Mutations in an antibody Fv modelled against ExbD

The site on the biopolymer transporter ExbD from Actinomycetota posed a mixed chemical problem. Across a loop, a helix and a strand, nonpolar side chains lay beside acids, amides and exposed backbone, so a binder had to cover hydrophobic surface without stranding polar groups. All structures and effects on binding reported here came from computation, not experiment.

Target sequence: MPERYDLRAMQYGPDPMMFFEDTFNRISAELNPGQEATVVVNPEKMNEPVAQIANLAEASGLSVIMVRETASDEAVIEVKKRAA

Starting Fv: VH: DVQLQESGPSLVKPSQTLSLTCSVTGDSITSNAWSWIRKFPGNRLEYMGYVYPSGNAFYNPSLKSRISITRDTSKNQYYLDLNSVTTEDTATYYCANLNLDYWGQGTLVTVSA VL: DIVLTQSPATLSVTPGNSVSLSCRASQSVGKKLHWYQQKSHESPRLLIKAATERMSGIPSRFSGSGSGTDFTLSINSVETEDFGMYFCQQQHGVTWTFGGGTKLEIK

Co-folded model of the target and the binder:
């Protein structure tokens, strides 16, 4: 079953790119190769587009499967940890 | 220093597939996501879509059934295929990185019988 | 789609004078609004990101302001190399859109 990381209530800080870089590195370390996860973010808490945030997952060894914005304050990023 | 260069045919007939290549130098294409944009006659810009390092691509819904963006990491290139073109697809096509701060020089593609 | 309306369509100015270019969004884009310059036969050049952040190498006579739906690009003391097209672009939604452009030309 895909893991779920709901980050909407978290504080992204003054540098959301740094927050998400660190967060995707931690998520990647927690997942096994081939494991999927759903990451939920609040686009209203950052100036960066969700696609740019999702690209940080690619740098952390996660493949971005899906990016969808479901509400003004909710976007879903589906990822899969790449095989070792 | 990152540089992008579009290449492909300058003339395509209606109903054919428009196929373009973006060659990237100065960086690996696996270090970023990469975009295609076009500018129509009359200075209207349209964002077409982008591809992640993993090969997953995301498209402007207005193009969804006709567009494909792919990449070949061994050649450090990524590609645009636009199917079933009409004269309304005549435009200058640009490749760029995801954030649109590095652009290729653009290539004019004319769709004409 | 979020529609970006730029005004005026054409702005004629004598070098040395200052100008302001307007971009209005059909719905709020927060600060996810960017400004590009495109001269004849050149590619677009990113000037201002996130409404107010001037890119490295862009002269200080360029500045951006606004958030939500109303945005302005200001050019103080226009120079001859500034003539060309200016586009705004939003990255708020999943479909990124550009404004129709403002042509800055010599009076």
């Amino acid at each position: 079953m895909p893991e779920r990381y709901d980050l909407r209530a978290m504080q992204y800080g003054p540098d959301p790119m740094m927050f998400f870089e660190d967060t995707f590195n931690r998520i990647s370390a927690e997942l096994n190769p081939g494991q999927e996860a759903t990451v939920v973010v609040n686009p209203e808490k950052m100036n960066e587009p969700v696609a740019q945030i999702a690209n940080l997952a690619e740098a952390s060894g996660l493949s971005v499967i899906m990016v969808r914005e479901t509400a003004s304050d909710e976007a879903v990023i589906e990822v899969k940890k790449r095989a070792a | 220093d990152v540089q992008l260069q579009e290449s492909g045919p300058s003339l395509v007939k209606p109903s054919q597939t428009l196929s373009l290549t973006c060659s990237v130098t100065g960086d690996s294409i696996t270090s970023n996501a990469w975009s295609w944009i076009r500018k129509f006659p009359g200075n209207r810009l349209e964002y077409m879509g982008y591809v992640y390092p993993s090969g997953n691509a995301f498209y402007n819904p207005s193009l969804k059934s006709r567009i494909s963006i792919t990449r070949d990491t061994s050649k450090n290139q990524y590609y645009l295929d636009l199917n079933s073109v009409t004269t309304e697809d005549t435009a200058t096509y640009y490749c760029a990185n995801l954030n649109l701060d590095y652009w290729g020089q653009g290539t004019l593609v004319t769709v004409s019988a | 789609d979020i529609v970006l309306t730029q005004s005026p369509a054409t702005l004629s100015v004598t070098p040395g004078n200052s100008v302001s270019l307007s971009c209005r969004a059909s719905q709020s884009v927060g600060k996810k609004l960017h400004w590009y310059q495109q001269k004849s036969h050149e590619s677009p050049r990113l000037l201002i990101k996130a409404a107010t952040e001037r890119m490295s190498g862009i002269p200080s006579r360029f500045s951006g302001s606004g958030s939500g739906t109303d945005f302005t690009l200001s050019i103080n003391s226009v120079e001859t190399e500034d003539f060309g097209m200016y586009f705004c672009q939003q990255q708020h939604g999943v479909t990124w859109t550009f404004g129709g452009g403002t042509k800055l030309e010599i009076k």

Numbering is sequential along each chain. H: and L: mark the binder's heavy and light chains, and unprefixed residues belong to the target. Each design was compared with the parent, the best design up to that point.

1. H:p.Tyr50Ile was predicted to render the binder far less potent. In CDR-H2 of the parent, the tyrosine rested against helix residue Ala51, whereas the variant could not be placed reliably. A shorter, branched side chain may have failed to cover this small methyl group.

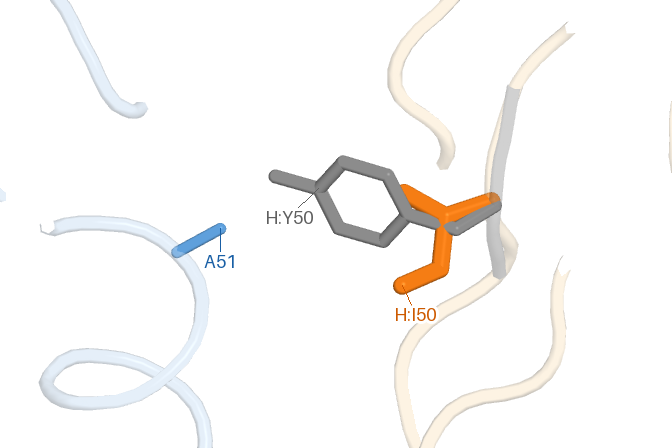
H:p.Tyr50Ile overlaid on the parent's pose near Ala51, with the old side chain gray, the new one orange and target residues blue. Only one of the repeated predictions is pictured each time, with dashes for its possible hydrogen bonds; the text follows the consensus of the predictions, so the two can differ.

2. L:p.Lys32Tyr left a much weaker binder in the model. The CDR-L1 lysine had hydrogen-bonded to the backbone of Pro43 and Met46 and lain along Asn47 and Glu48. No dependable binding geometry emerged with tyrosine, which presumably could not replace an ammonium group serving two loop carbonyls.

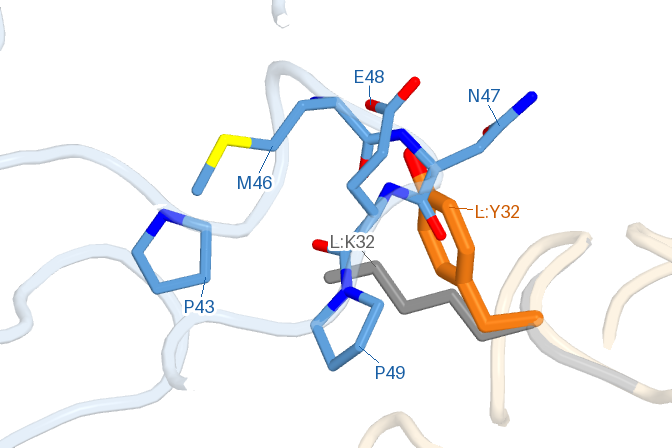
L:p.Lys32Tyr overlaid on the parent's pose beside Pro43 and Met46 to Pro49.

3. L:p.Lys32Val was assessed as probably a far worse binder, and its placement was uncertain. Valine had neither the reach nor a side-chain donor to reproduce the lysine's bonds to the loop.

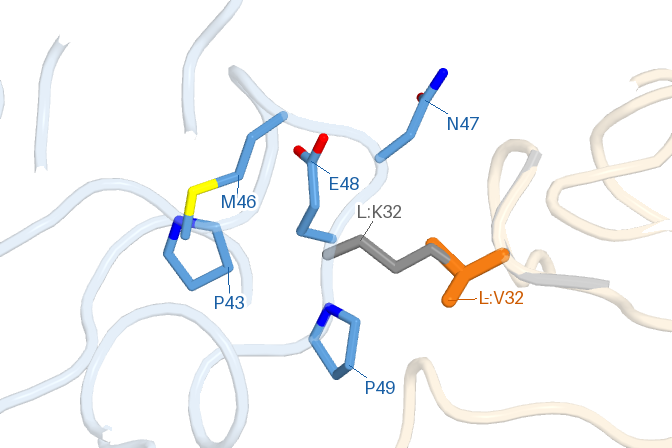
L:p.Lys32Val overlaid on the parent's pose beside Pro43 and Met46 to Pro49.

4. L:p.His92Asp rendered the binder far less potent in the prediction. The CDR-L3 histidine had only grazed Glu69, and the variant settled into no trustworthy arrangement. Repulsion between the two acids was possible, but so marginal a contact did not explain the size of the loss.

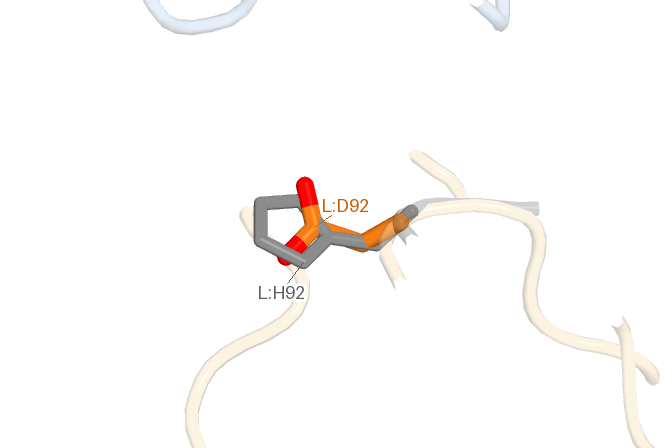
L:p.His92Asp overlaid on the parent's pose, with no target residue near enough to be drawn.

5. L:p.Val94Leu left a stronger predicted binder and was carried forward. In CDR-L3, valine had contacted Glu69, while leucine lay against Val67 and Arg68 of the strand. The longer side chain apparently found a more suitable nonpolar partner in Val67.

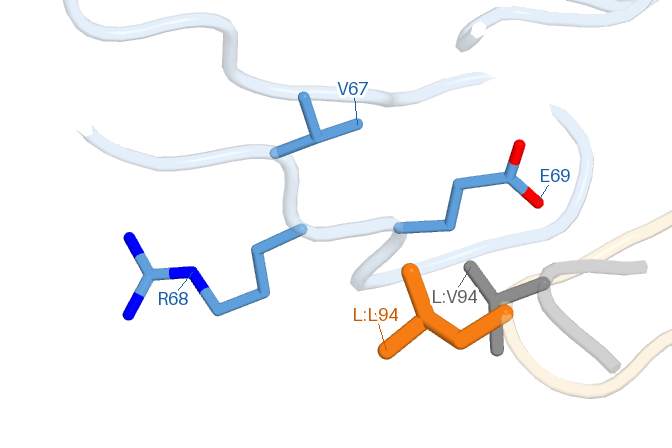
L:p.Val94Leu with Val67, Arg68 and Glu69.

6. H:p.Ser54Thr was judged likely to bind far worse. The CDR-H2 serine had hydrogen-bonded to Glu58 through both backbone and side chain, and had touched Ser63. Threonine kept the hydroxyl but yielded no reliable complex, suggesting little room for its extra methyl group.

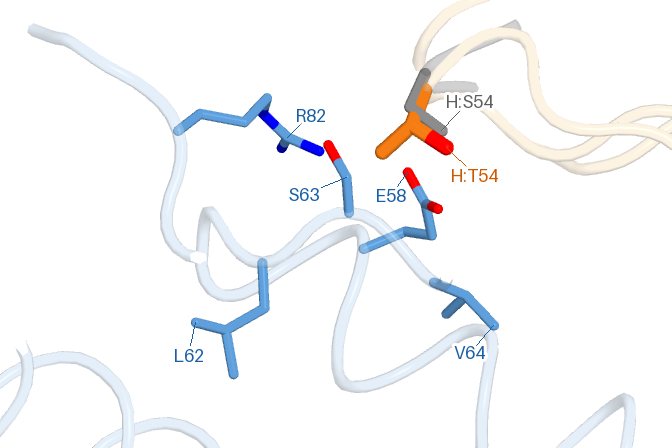
H:p.Ser54Thr overlaid on the parent's pose near Glu58, Ser63 and Val64.

7. H:p.Tyr52Val, H:p.Pro53Arg and H:p.Phe58Asn together were predicted to render the binder far less potent. H:Tyr52 had bonded to the Ala51 backbone and contacted Ala54, Asn55, Glu58 and Val64. H:Pro53 had met Glu58, and H:Phe58 had covered the strand around Val64. The variant's position was unresolved. Removing two aromatic rings and a rigid proline plausibly undermined CDR-H2, but no single mutation could be blamed.

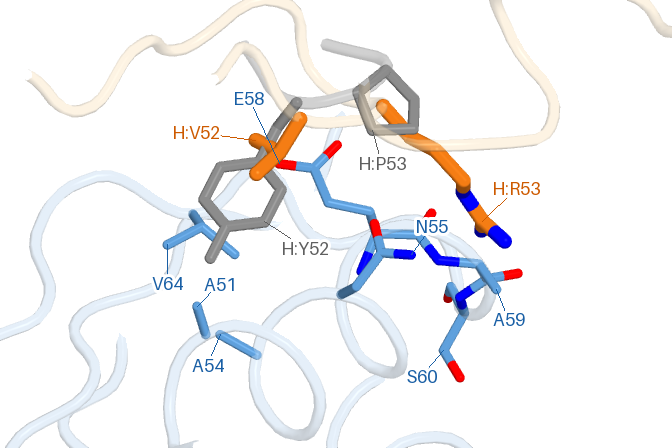
H:p.Tyr52Val and H:p.Pro53Arg overlaid on the parent's pose near Ala51, Ala54, Asn55, Glu58 and Val64.

8. L:p.Lys32Thr left a far weaker binder by computation, with no credible placement. The parent's lysine, now also touching Pro49, still bridged the Pro43 and Met46 backbone. Threonine offered a donor, but probably on too short a side chain.

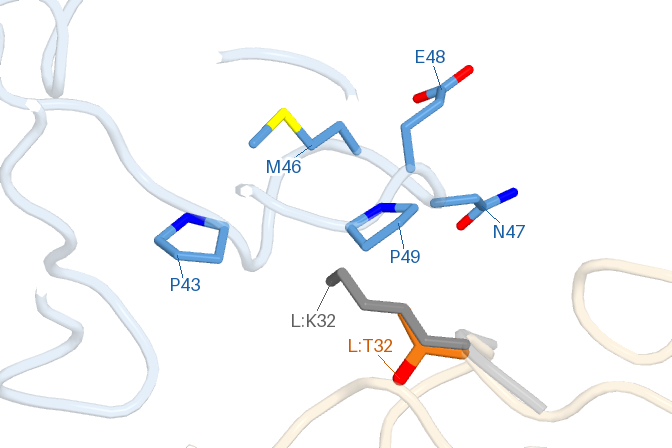
L:p.Lys32Thr overlaid on the parent's pose beside Pro43 and Met46 to Pro49.

9. L:p.Lys32Arg was assessed as probably a much worse binder. Arginine retained positive charge and reach, yet its complex could not be modelled with confidence. Charge alone thus seemed insufficient, and the loop carbonyls may have suited a compact ammonium better than a broad, flat guanidinium.

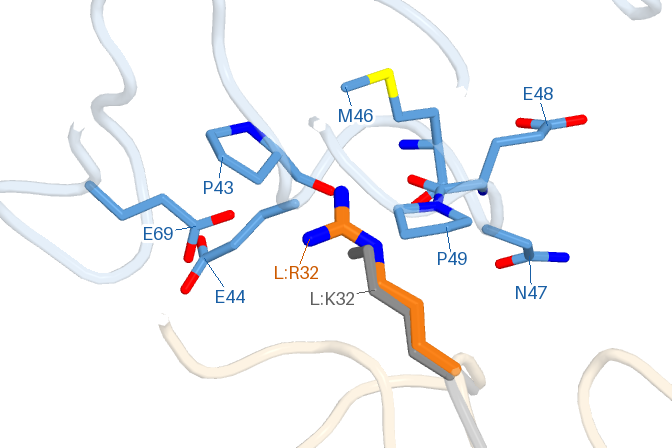
L:p.Lys32Arg overlaid on the parent's pose near Pro43, Glu44, Met46 to Pro49 and Glu69.

10. H:p.Asn32Asp rendered the binder more potent in the model and joined L:Leu94 in the parent. This CDR-H1 residue hydrogen-bonded to Asn55 both before and after. A carboxylate may have accepted the bond more strongly, although the contacts alone did not account for the gain.

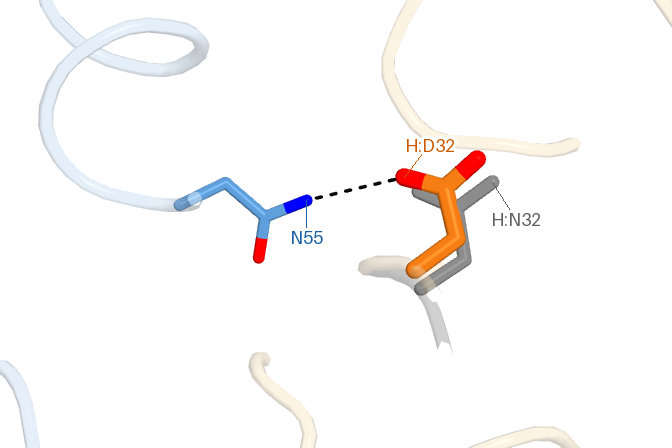
H:p.Asn32Asp with Asn55.

11. H:p.Asn56Val left a much weaker predicted binder. The CDR-H2 asparagine had hydrogen-bonded to the Val64 backbone, whereas valine leaned on Ile65. H:Phe58 also lost contact with Val64, and L:Trp96 with Pro49. The new hydrophobic contact apparently did not repay these losses.

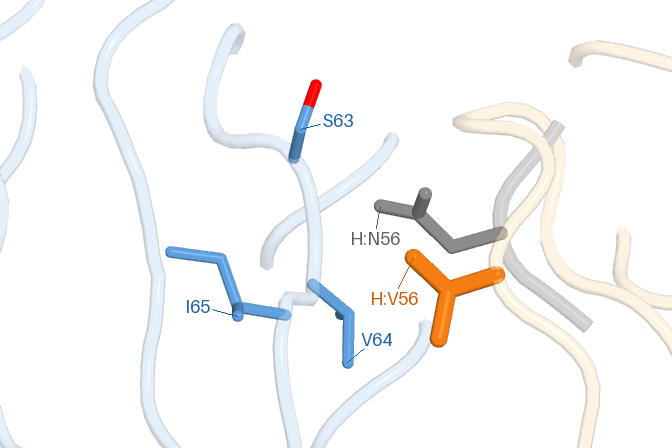
H:p.Asn56Val with Ser63, Val64 and Ile65.

12. H:p.Tyr52Asn, L:p.Lys32Asn and L:p.Gln91Phe together were judged likely to bind far worse, and no reliable geometry was obtained. The mutations removed the ring spanning helix and strand, the lysine bonded to the loop, and the glutamine beside Pro49. Given the earlier L:Lys32 variants, losing the lysine might have sufficed, but the effects could not be separated.

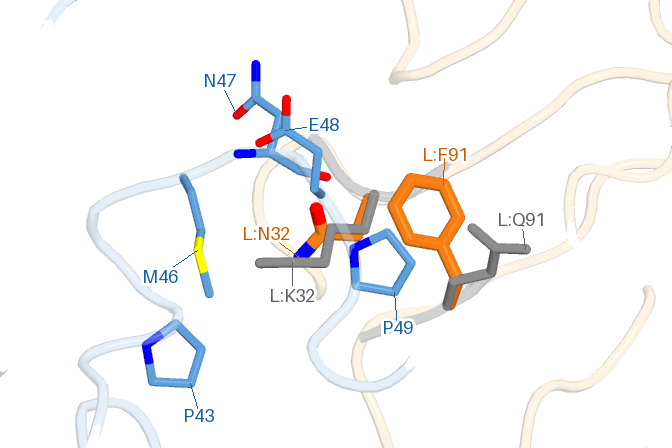
L:p.Lys32Asn and L:p.Gln91Phe overlaid on the parent's pose beside Pro43 and Met46 to Pro49.

13. H:p.Tyr52Phe, H:p.Asn56Val and H:p.Phe58Ile together were predicted to render the binder far more potent, and all three were kept. H:Phe52 gave up the tyrosine's bond to the Ala51 backbone and its Glu58 contact, but lay against Ala51, Ala54, Asn55, Val64 and now Val67. H:Val56 met Ile65, while H:Ile58 only brushed Val67 where phenylalanine had covered Val64 and Met66. Elsewhere, H:Asn99 lost its close fit against Gln52, and H:Ser54 gained a hydrogen bond to the Val64 backbone. That bond may have replaced the one from H:Asn56, helping to explain why a valine that was harmful alone was accommodated here. No single mutation could be credited.

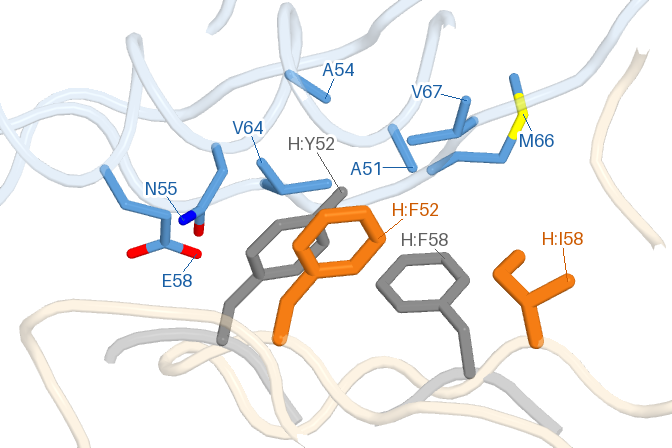
H:p.Tyr52Phe and H:p.Phe58Ile with Ala51, Ala54, Asn55, Glu58, Val64, Met66 and Val67.

14. L:p.Leu94Val left a weaker binder in the prediction, so leucine stayed. In this parent, leucine reached Val50 as well as Val67 and Arg68, while valine kept only the latter two. The reversion again suggested that length mattered here.

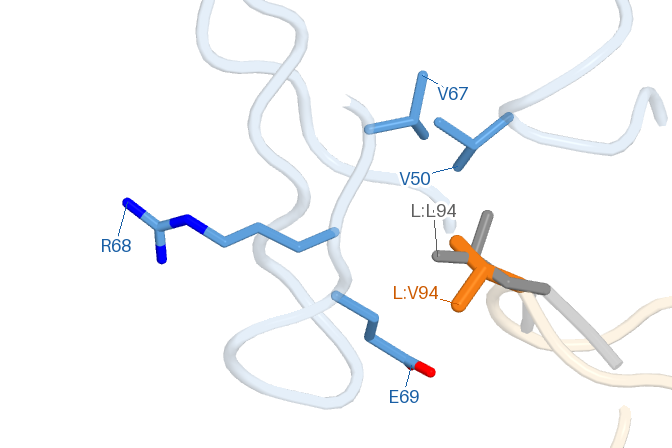
L:p.Leu94Val with Val50, Val67, Arg68 and Glu69.

15. L:p.Gln91Leu was assessed as probably neutral for binding and was not adopted. Both CDR-L3 side chains rested on Pro49, which suggested that this contact did not need the amide. A hydrogen bond between H:Asn99 and Gln52, present in the parent, was lost without evident net cost.

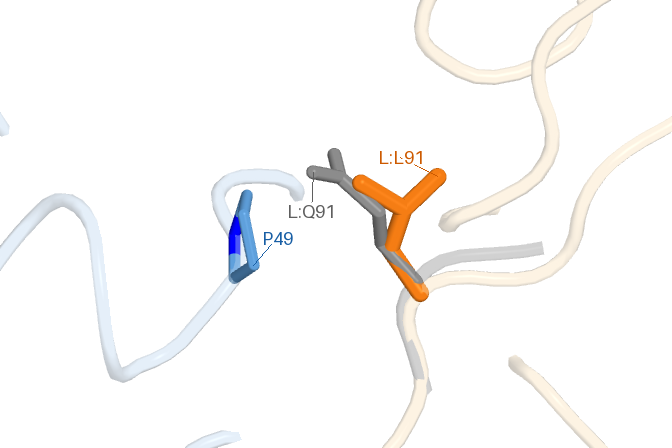
L:p.Gln91Leu with Pro49.

16. H:p.Ala33Ser rendered the binder neither more nor less potent in the model, and alanine was retained. The CDR-H1 alanine had scarcely reached Asn55. Serine hydrogen-bonded to it, but H:Phe52 lost its own contact with Asn55, so the two changes may have cancelled.

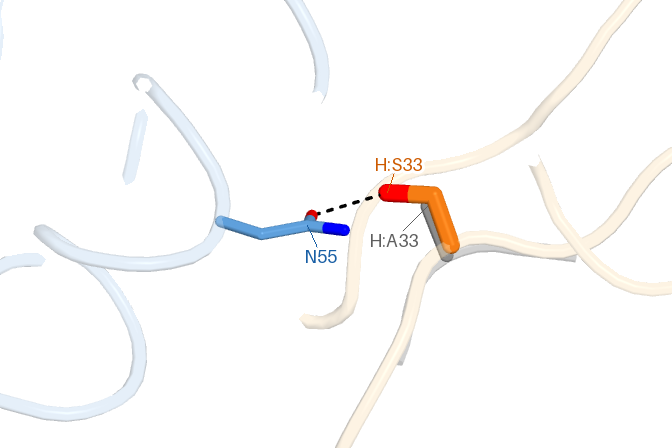
H:p.Ala33Ser with Asn55.

17. L:p.Gln91Trp left a weaker predicted binder and was set aside. Tryptophan still contacted Pro49, but L:Lys32 lost its bond to the Met46 backbone and its contacts with Glu48 and Pro49. The bulky indole probably displaced the lysine, which the smaller leucine had not done.

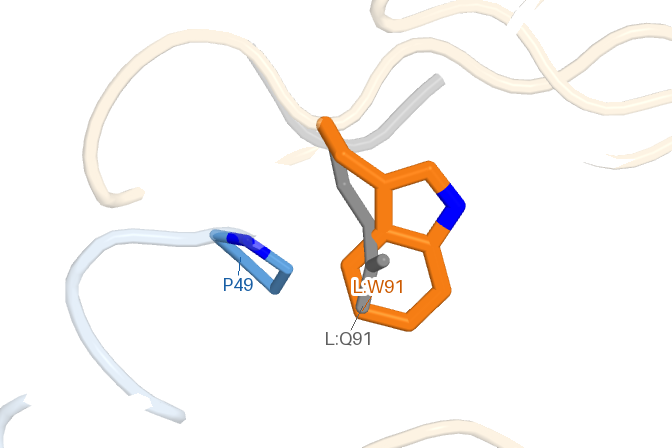
L:p.Gln91Trp with Pro49.

Design 13 was the best overall, with a confidently modelled interface and far better predicted binding than the starting Fv. It carried H:p.Asn32Asp, H:p.Tyr52Phe, H:p.Asn56Val, H:p.Phe58Ile and L:p.Val94Leu.

Final Fv: VH: DVQLQESGPSLVKPSQTLSLTCSVTGDSITSDAWSWIRKFPGNRLEYMGYVFPSGVAIYNPSLKSRISITRDTSKNQYYLDLNSVTTEDTATYYCANLNLDYWGQGTLVTVSA VL: DIVLTQSPATLSVTPGNSVSLSCRASQSVGKKLHWYQQKSHESPRLLIKAATERMSGIPSRFSGSGSGTDFTLSINSVETEDFGMYFCQQQHGLTWTFGGGTKLEIK

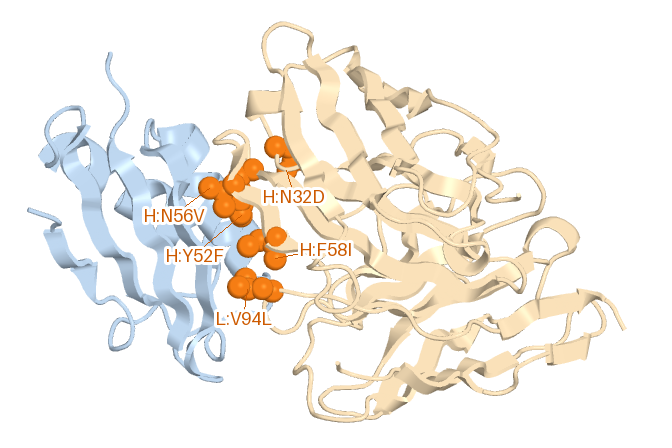
The final complex, with the target pale blue, the binder pale orange and side chains that differ from the start as orange spheres.

The predictions favored a hydrophobic center bordered by closely fitted polar groups. In the center, H:Tyr50 and H:Phe52 supplied aromatic rings around Ala51, alongside H:Leu98 and L:Trp96, and leucine at L:94 spanned Val50 and Val67. At the borders, the models preferred lysine at L:32 for the Pro43 and Met46 backbone, serine at H:54 for Glu58 and the Val64 backbone, and aspartate at H:32 for Asn55. Beside Pro49, L:91 accepted a medium-sized side chain, polar or not. Valine at H:56 was favored only in company with H:Phe52 and H:Ile58. The changes to avoid, by these predictions, were replacing L:Lys32 (even with arginine), branching at H:54, isoleucine at H:50, aspartate at L:92, shortening L:94, and enough bulk at L:91 to disturb the lysine.